# Shaping a nanobody for ribosomal protein bS20

How does a binder grip a surface that is both charged and greasy? The helical site considered here, on the bacterial small ribosomal subunit protein bS20, mixes arginine and lysine with valine, leucine and methionine. Burying the nonpolar groups means approaching charges that resist losing their water.

Target sequence: MAAEAPKKKKLIKGRHASAIKRAKQAEVRSIRNRHVMSTMRNAVKSVRNAIGSKDKAAAQKALKQAVPVIDKTVSKGVIPKVRASRMVSRLTVAVASL

Starting binder, a 126-residue nanobody: QVQLVESGGGLVQAGGSLRLSCAASGRSSSFFSMGWFRQAPGKEREIVGAIDLFFDDTYYADSVRGRVTISRDYAQNTVYLQMNSLKPEDTAVYYCAATNTPFGGFPKDESDYSYWGQGTQVTVSS

Co-folded model of the target and the binder:
Amino acid sequence: MAAEAPKKKKLIKGRHASAIKRAKQAEVRSIRNRHVMSTMRNAVKSVRNAIGSKDKAAAQKALKQAVPVIDKTVSKGVIPKVRASRMVSRLTVAVASL
Amino acid sequence: QVQLVESGGGLVQAGGSLRLSCAASGRSSSFFSMGWFRQAPGKEREIVGAIDLFFDDTYYADSVRGRVTISRDYAQNTVYLQMNSLKPEDTAVYYCAATNTPFGGFPKDESDYSYWGQGTQVTVSS
């Protein structure tokens, strides 16, 4: 039987493979988080643009579409709930004032 | 109804640092941006920088770029101006300002701001 001593290759490969998997998963999460943030920023900007145009109906529509996007950003852990609540409050007050 | 109160001003030697604070009270939940302005003796009031309250994006005037940082504590609705490498020409009254009007970019003119603090004196000695 030509069994070599316990091959460090298997143990080393297992540890390297596990580290590579964790690094890949971290990269995937980072890319997803940037996309989620960009989507939220665009939704918020749409509400702000409608407010700037003084078009209450458009602002109300944009806000209705933006709130679920902001809430999803919280659910994905990209921003804290307190920050999201303040964003929604700022937009809601501004739309109501039109 | 809305009050902006600056603090942190004072006397500092050239090369030193100061951090100014602006606390907003009342119905400040509708603010879109906050800014820092300054007025030196005999000069017009000029922008120092501004911060977007949704995304914390910042703008800085060229005269202070690289020497100041605007940050905030979103939980306490407080905005800070960190000033480093202070020079005698930075001597001025510093004002905090806010606007509830959306802009495509940063509001850079004092006429873009509707709410103002009373100011805090910063004096930089040689």

All structures and binding changes described here come from computer modelling, not measurement. Numbering is sequential along each chain, rather than by an antibody scheme. Substitutions are always in the binder, and each candidate is compared with its parent, the best design up to that point.

## p.Asp57Ala + p.Pro102Asn

What happens when Asp57 in CDR2, which forms a salt bridge with target Arg41, becomes alanine, and Pro102 in CDR3, which rests on target Arg48 and Ile51, becomes asparagine?

The predicted effect is negative, so the starting design remains the parent. Ala57 makes no lasting contact. Asn102 lies against Arg48 and hydrogen-bonds to it and to target Asn49, while binder Phe32 gains contact with Ile51. These gains may not repay the lost charge pair.

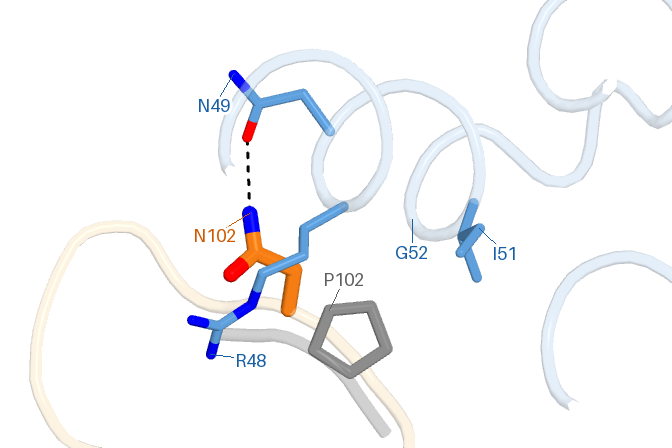
The p.Pro102Asn site, with the old side chain in gray, the new one in orange, and target Arg48, Asn49, Ile51 and Gly52 in blue. Dashes in these pictures mark polar contacts in a single prediction; a bond that most other predictions lack is treated as absent in the text.

## p.Ser30Tyr + p.Leu53Gln + p.Phe55Glu + p.Pro102Gln

Binder Ser30 touches target Val93, Leu53 leans on Arg90, Phe55 covers Arg41, Val44 and Lys45, and Pro102 meets Arg48 and Ile51. How does a more polar set fare?

It underperforms badly in silico, and no reliable binding position emerges. Glutamate might seem suited to a basic surface, but it cannot cover valine or the carbon stems of arginine and lysine as a ring does. Lost nonpolar contact is a plausible cause.

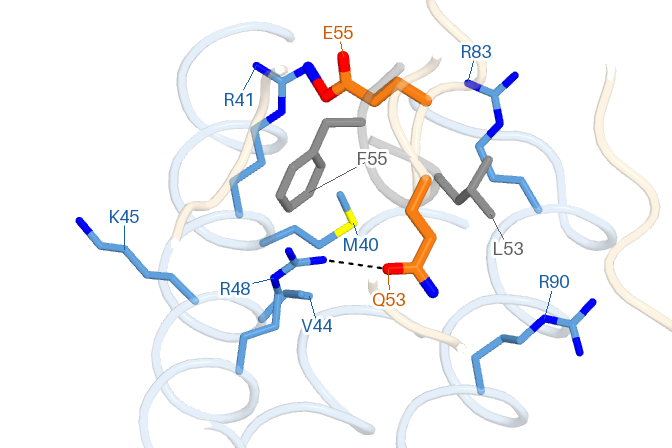
The p.Phe55Glu and p.Leu53Gln sites, with target residues including Arg41, Val44, Lys45 and Arg90.

## p.Ser28Tyr + p.Ser29Ala + p.Phe31Pro + p.Leu53Asn

What follows from remodelling the loops around target Arg90? Binder Ser28 and Phe31 in CDR1 hydrogen-bond to it through their backbones, Leu53 lies against it, and Ser29 grazes it along with target Ser89 and Val93.

The combination is predicted to be harmful. Tyr28 and Ala29 keep no stable contact, Pro31 and Asn53 only brush Arg90, and binder Ser30 leaves Val93. A new backbone hydrogen bond from binder Phe103 to target Arg48 apparently cannot offset the looser hold on Arg90.

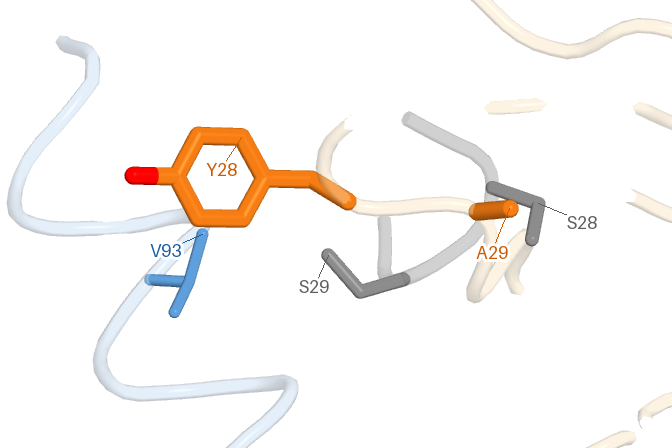
The p.Ser29Ala and p.Ser28Tyr sites near target Val93, with the old binder laid onto the new pose.

## p.Ser29Asn + p.Phe32Tyr + p.Leu53Thr + p.Phe55Tyr

Binder Ser29 skims the target around Arg90, Phe32 sits on Arg48 and Ala94, Leu53 on Arg90, and Phe55 on Arg41, Val44 and Lys45. What does adding hydrogen-bonding groups at these positions do?

The candidate underperforms in silico. Tyr32 bonds to the backbone of Arg90 and Thr53 also bonds to that residue, while Asn29 grazes it and target Arg86. Tyr55 shifts to target Met37, Arg41 and Met87, and binder Phe103 gains a backbone bond to Arg48. However, binder Ser28 loses its bond to Arg90, Ser30 leaves Val93 and Phe54 leaves Arg48. The new bonds seem to come at the expense of the existing fit.

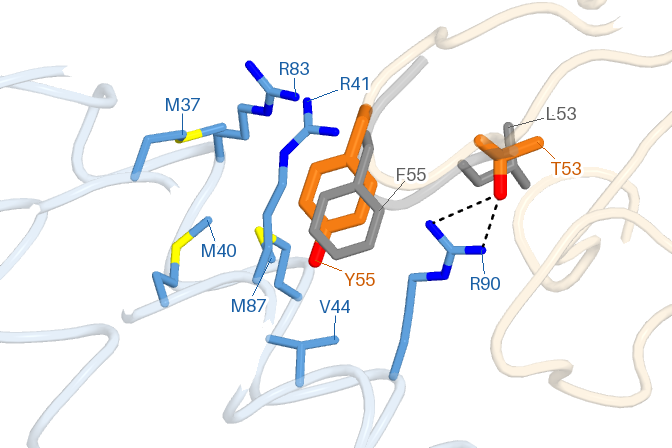
The p.Phe55Tyr and p.Leu53Thr sites, with target residues including Met37, Arg41, Met87 and Arg90.

## p.Asp52Asn + p.Phe103Lys

How does the model respond when binder Asp52, salt-bridged to target Arg48, becomes asparagine, and Phe103, which just reaches the same arginine, becomes lysine?

The predicted effect is strongly negative, and the complex cannot be modelled with confidence. Asparagine keeps the shape of aspartate without its charge, while lysine brings a positive charge near Arg48. Either could undermine the interaction.

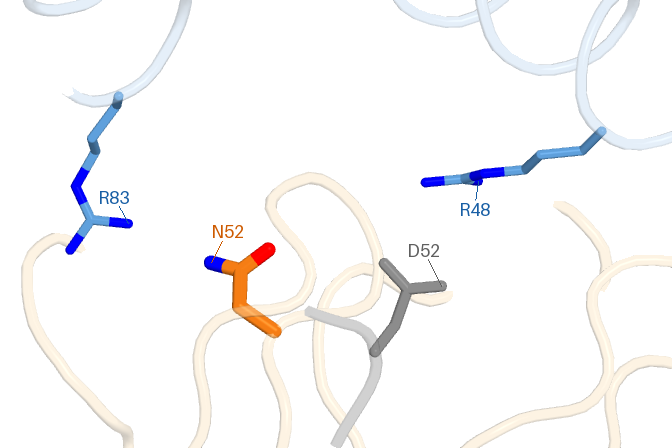
The p.Asp52Asn site with target Arg48 and Arg83.

## p.Ser28Thr + p.Phe54His + p.Gly104Asn + p.Asp109Arg

Binder Phe54 nestles among target Val44, Arg48, Met87, Arg90 and Leu91, with a backbone hydrogen bond to Arg83. Ser28 bonds to Arg90 through its backbone, while Gly104 and Asp109 have no stable contacts. What comes of changing them together?

The candidate outperforms in silico and becomes the parent. His54 lies against Arg48, Met87, Arg90 and Leu91 and adds a hydrogen bond to Arg48, though the Val44 and Arg83 contacts drop out. Thr28 keeps the backbone bond, Asn104 brushes target Asn49, and Arg109 stays clear.

Elsewhere, binder Phe32 gains target Ile51, framework Tyr74 settles against Arg86, and Ser30 loses Val93. A ring that can also hydrogen-bond may suit this mixed pocket, but histidine's share of the gain is not isolated.

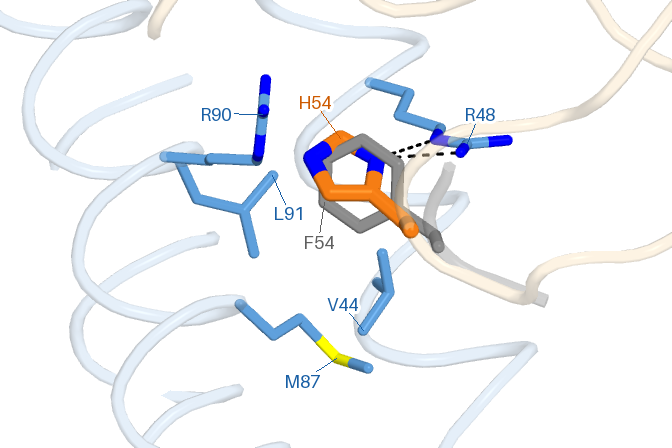
The p.Phe54His site among target Val44, Arg48, Met87, Arg90 and Leu91.

## p.Ser29Phe + p.Leu53Gly + p.His54Phe + p.Phe103Asp

What if His54, hydrogen-bonded to target Arg48, reverts to phenylalanine while other positions change too? Binder Leu53 rests on Arg90, Ser29 grazes Arg90 and Val93, and Phe103 grazes Arg48.

This set is predicted to be very harmful, with no dependable pose. Phenylalanine at 54 was compatible with the starting interface, so the reversion alone is an unlikely explanation. Glycine at 53 removes a side chain from Arg90 and may make CDR2 floppier.

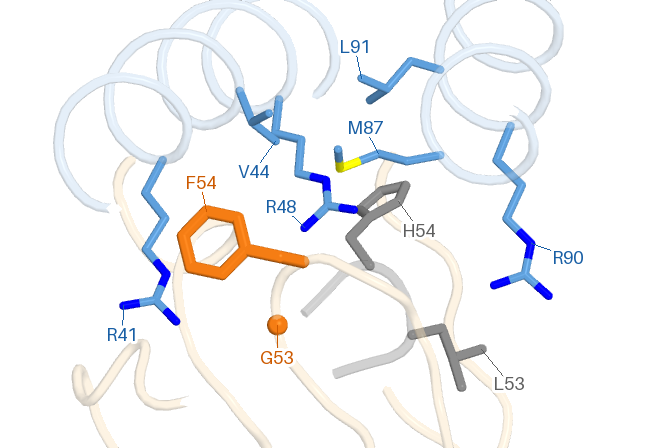
The p.His54Phe and p.Leu53Gly sites, with target residues including Arg48, Met87, Arg90 and Leu91.

## p.Ser33Ala + p.Lys108Ile

Neither binder Ser33 in CDR1 nor Lys108 in CDR3 holds a contact with the target. What is the effect of making both nonpolar?

The predicted effect is positive, and both substitutions are carried forward. Neither new residue engages the target, and some packing disappears: binder Phe32 with Ala94, His54 with Arg90, and Pro102 with Arg48. The contacts do not explain the gain, though altered loop shape or one less positive charge might.

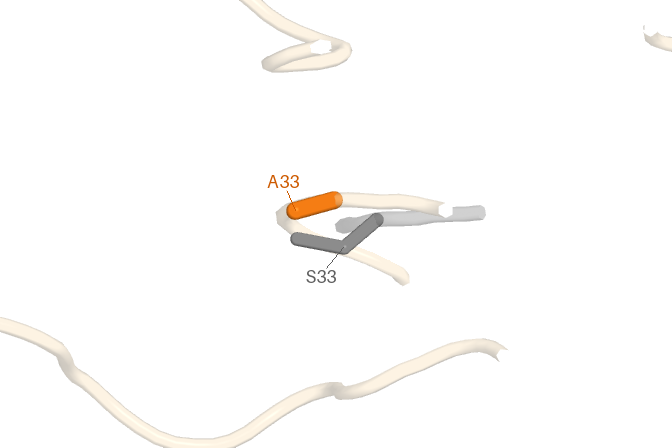
The p.Ser33Ala site, with no target residue close enough to be drawn.

## p.Ser29Phe + p.Phe31Leu + p.Phe55Gly + p.Pro102Met

In this parent, Ser29 touches target Val93, the Phe31 backbone bonds to Arg90, Phe55 covers Met40, Arg41, Val44 and Met87, and Pro102 meets Asn49 and Gly52. How does redistributing bulk among them play out?

The candidate falls far short of its parent in silico and has no trustworthy pose. Glycine at 55 would uncover a broad, largely nonpolar patch, a likely contributor among several changes.

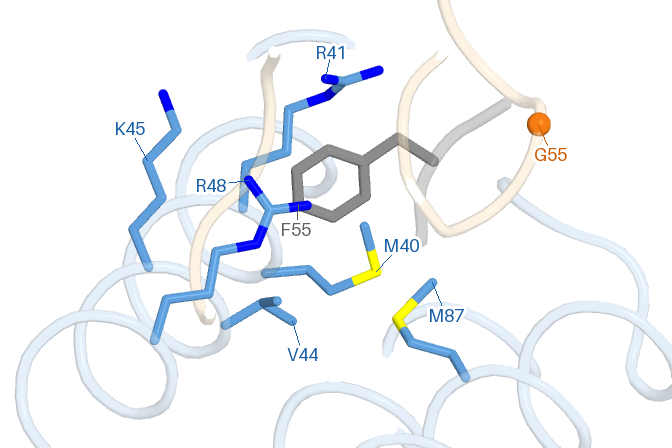
The p.Phe55Gly site with target residues including Met40, Arg41, Val44 and Met87, the variant laid onto the parent's pose.

## p.Phe32His + p.Asp52Asn + p.Phe55Tyr + p.Phe103Leu

Binder Phe32 lies on target Arg48 and Ile51, Asp52 pairs with Arg48, Phe103 brushes it, and Phe55 covers the patch around Val44. What do fairly conservative replacements do here?

Together they are predicted to be severely harmful, leaving the binder's placement uncertain. As before, a candidate with Asn52 loses its pose, which suggests that the charge facing Arg48 matters, although other substitutions accompany it both times.

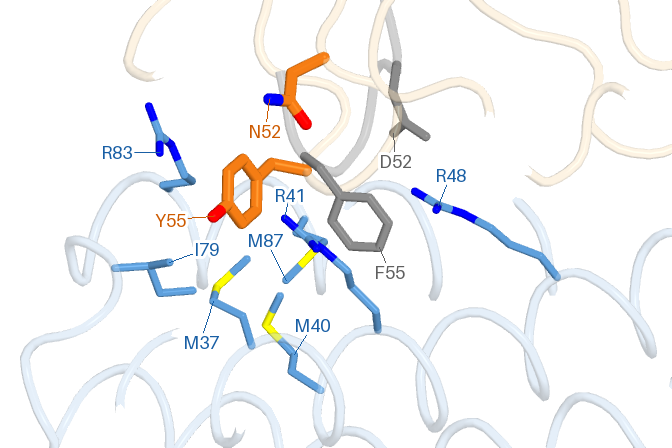
The p.Phe55Tyr and p.Asp52Asn sites, with target residues including Met40, Arg41, Arg48 and Met87.

## p.Leu53Pro + p.Phe55Gly + p.Pro102Val + p.Gly105Ser

What happens when prolines and glycines are rearranged? Binder Leu53 contacts target Arg90, Phe55 the patch around Val44, and Pro102 Asn49 and Gly52, while Gly105 has no steady partner.

The predicted effect is sharply negative, and no convincing complex forms. Proline restricts a backbone and glycine frees it, so CDR2 may change shape as well as losing two large nonpolar side chains.

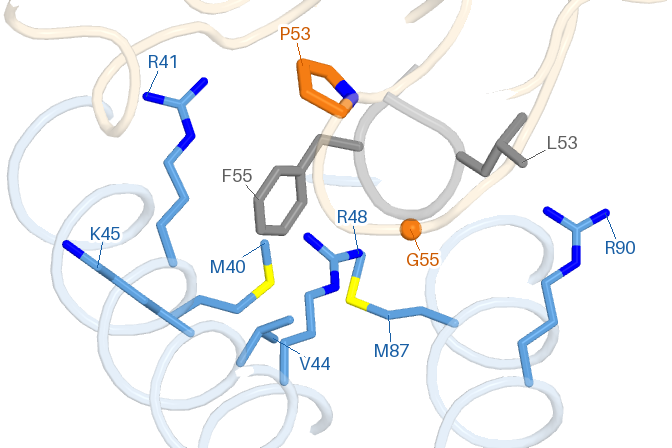
The p.Phe55Gly and p.Leu53Pro sites, with target residues including Met40, Val44, Met87 and Arg90.

## p.Ser29Leu + p.His54Asp + p.Phe55Asp + p.Asp57Glu

Binder His54 bonds to target Arg48 and touches Val44, Met87 and Leu91, with Phe55 on the adjoining patch. Asp57 pairs with Arg41, and Ser29 touches Val93. How does a more acidic CDR2 fare, alongside leucine at 29?

It underperforms by a wide margin in silico, with no credible pose. The aspartates would put charges against nonpolar target residues where rings used to sit. Opposite overall charge probably cannot make up for that local mismatch.

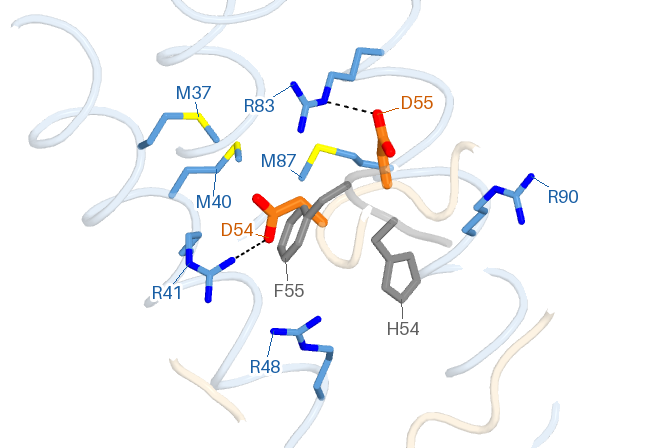
The p.His54Asp and p.Phe55Asp sites, with target residues including Arg41, Arg48, Met87 and Arg90.

## p.Asp56Trp + p.Asp57Phe

Binder Asp56 lightly touches target Arg83, and Asp57 forms the salt bridge with Arg41. What if both become aromatic?

The pair is predicted to be highly harmful, and the model finds no secure placement. Rings can stack against arginine, but here they remove two negative charges from a basic neighborhood and may also crowd it.

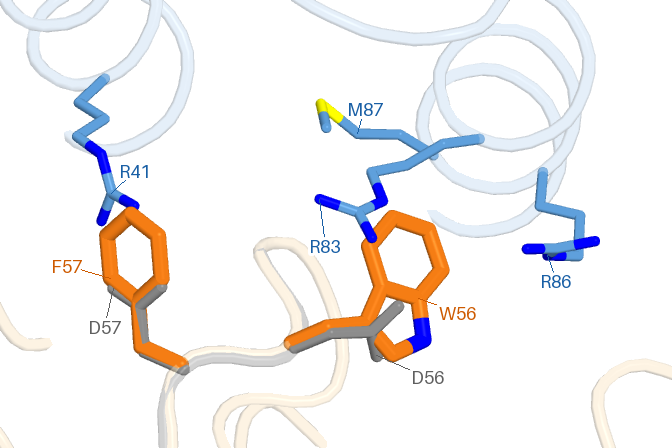
The p.Asp57Phe and p.Asp56Trp sites with target Arg41, Arg83, Arg86 and Met87, the variant laid onto the parent's pose.

## p.Thr28Asn + p.Phe31Trp + p.Phe32Tyr + p.Phe103Tyr

What results from enlarging the binder's rings and putting asparagine at 28? Thr28 and Phe31 make backbone bonds to target Arg90, Phe32 lies on Arg48 and Ile51, and Phe103 skims Arg48.

The predicted effect is heavily negative, with the pose left unresolved. Backbone bonds depend on loop shape, which different side chains could disturb. Tyr32 also appeared in an earlier unsuccessful candidate, but is never tested alone.

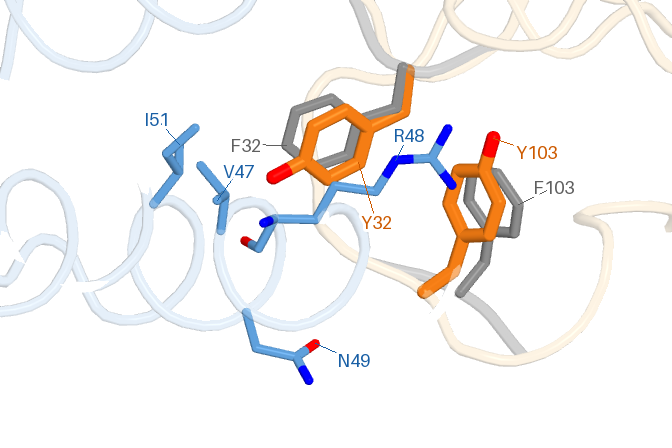
The p.Phe32Tyr and p.Phe103Tyr sites with target Val47, Arg48, Asn49 and Ile51, the variant laid onto the parent's pose.

## p.Ser29Thr + p.Phe31Met + p.Phe32Pro + p.Asp56Asn

Binder Ser29 meets target Val93, Phe31 bonds to Arg90, Phe32 covers Arg48 and Ile51, and Asp56 grazes Arg83. How does a set that takes both rings out of CDR1 perform?

It ranks far below the parent in silico and cannot be placed reliably. Proline at 32 would give up the ring's broad contact and could bend the backbone that holds Arg90.

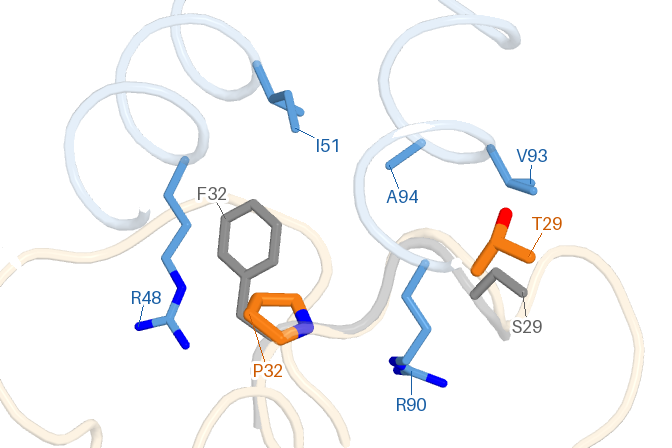
The p.Ser29Thr and p.Phe32Pro sites with target residues including Arg48, Ile51, Arg90 and Val93, the variant laid onto the parent's pose.

## p.Thr28Ile + p.Asp57Tyr

What is the result of placing isoleucine at binder Thr28, whose backbone bonds to target Arg90, and tyrosine at Asp57, the partner of Arg41?

The substitutions are predicted to be very harmful, and no well-defined complex results. Tyrosine cannot form the salt bridge. Alanine, phenylalanine and even the longer acid glutamate also appear at 57 in losing candidates, hinting that both charge and reach matter.

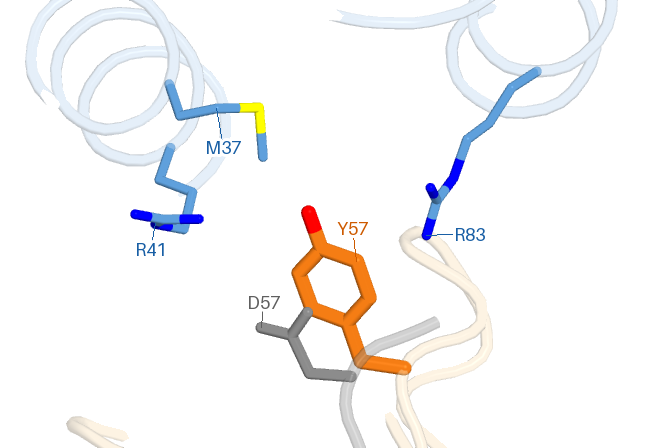
The p.Asp57Tyr site with target Met37, Arg41 and Arg83.

## p.Gly105Arg + p.Phe106Met

Binder Gly105 and Phe106 lie in CDR3 with no persistent target contact. What do arginine and methionine do there?

They are predicted to be helpful, and the candidate replaces its parent. Neither new residue holds a contact, so the interface offers no direct explanation. An effect on loop conformation is possible.

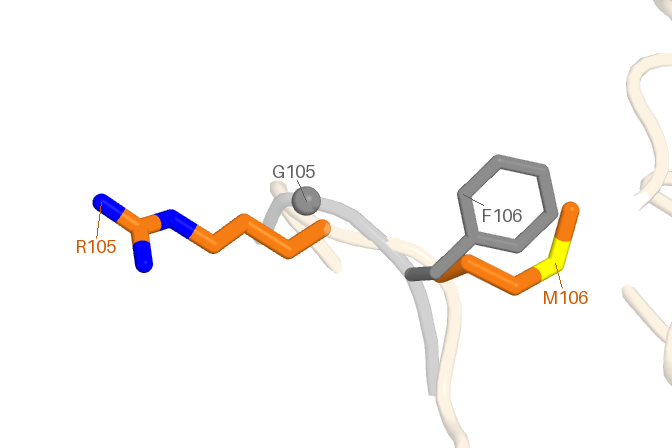
The p.Gly105Arg and p.Phe106Met sites, with no target residue close enough to be drawn.

## The resulting design

That last candidate is the best overall. It far outperforms the starting nanobody in silico, with a confidently predicted interface, and carries p.Ser28Thr + p.Ser33Ala + p.Phe54His + p.Gly104Asn + p.Gly105Arg + p.Phe106Met + p.Lys108Ile + p.Asp109Arg.

Final sequence: QVQLVESGGGLVQAGGSLRLSCAASGRTSSFFAMGWFRQAPGKEREIVGAIDLHFDDTYYADSVRGRVTISRDYAQNTVYLQMNSLKPEDTAVYYCAATNTPFNRMPIRESDYSYWGQGTQVTVSS

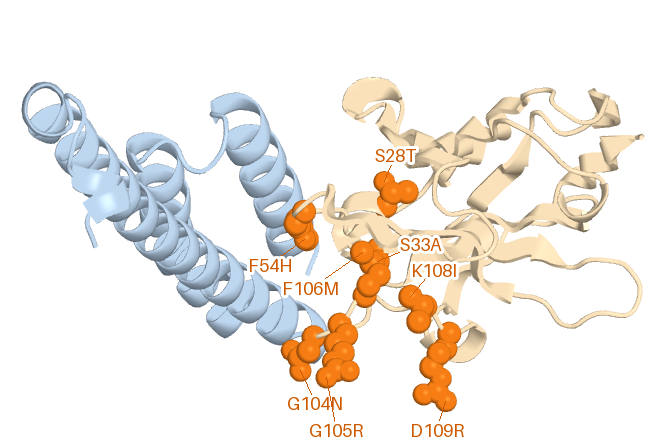
The final complex, with the target in pale blue, the binder in pale orange and the side chains that differ from the start as orange spheres.

## What does this target want from a binder?

The predictions favor a CDR2 that matches charge and nonpolar surface position by position. Binder Asp52 and Asp57 supply short acids for target Arg48 and Arg41. Between them, Leu53 rests on Arg90, His54 fits against Val44, Met87 and Leu91 while hydrogen-bonding to Arg48, and Phe55 covers Met40, Arg41, Val44 and Met87.

They also favor keeping the shape of CDR1, where the backbones of Thr28 and Phe31 hold target Arg90, a small Ser29 meets Val93, Phe32 lies on Arg48 and Ile51, and Arg27 bonds to the backbone of Ser97. Binder Pro102 adds packing around target Arg48, Asn49 and Gly52, and Tyr74 does so at Arg86. Framework Arg72 remains near target Arg90, a like-charge pairing that no candidate tests.

The predictions disfavor removing either salt bridge, putting acids or glycine in place of the CDR2 rings, and adding prolines to CDR1 or CDR2. Every improving candidate keeps Asp52, Leu53, Phe55 and Asp57 and includes changes to CDR3 residues with no steady target contact. Because substitutions always come in groups, these preferences are inferred from patterns across candidates.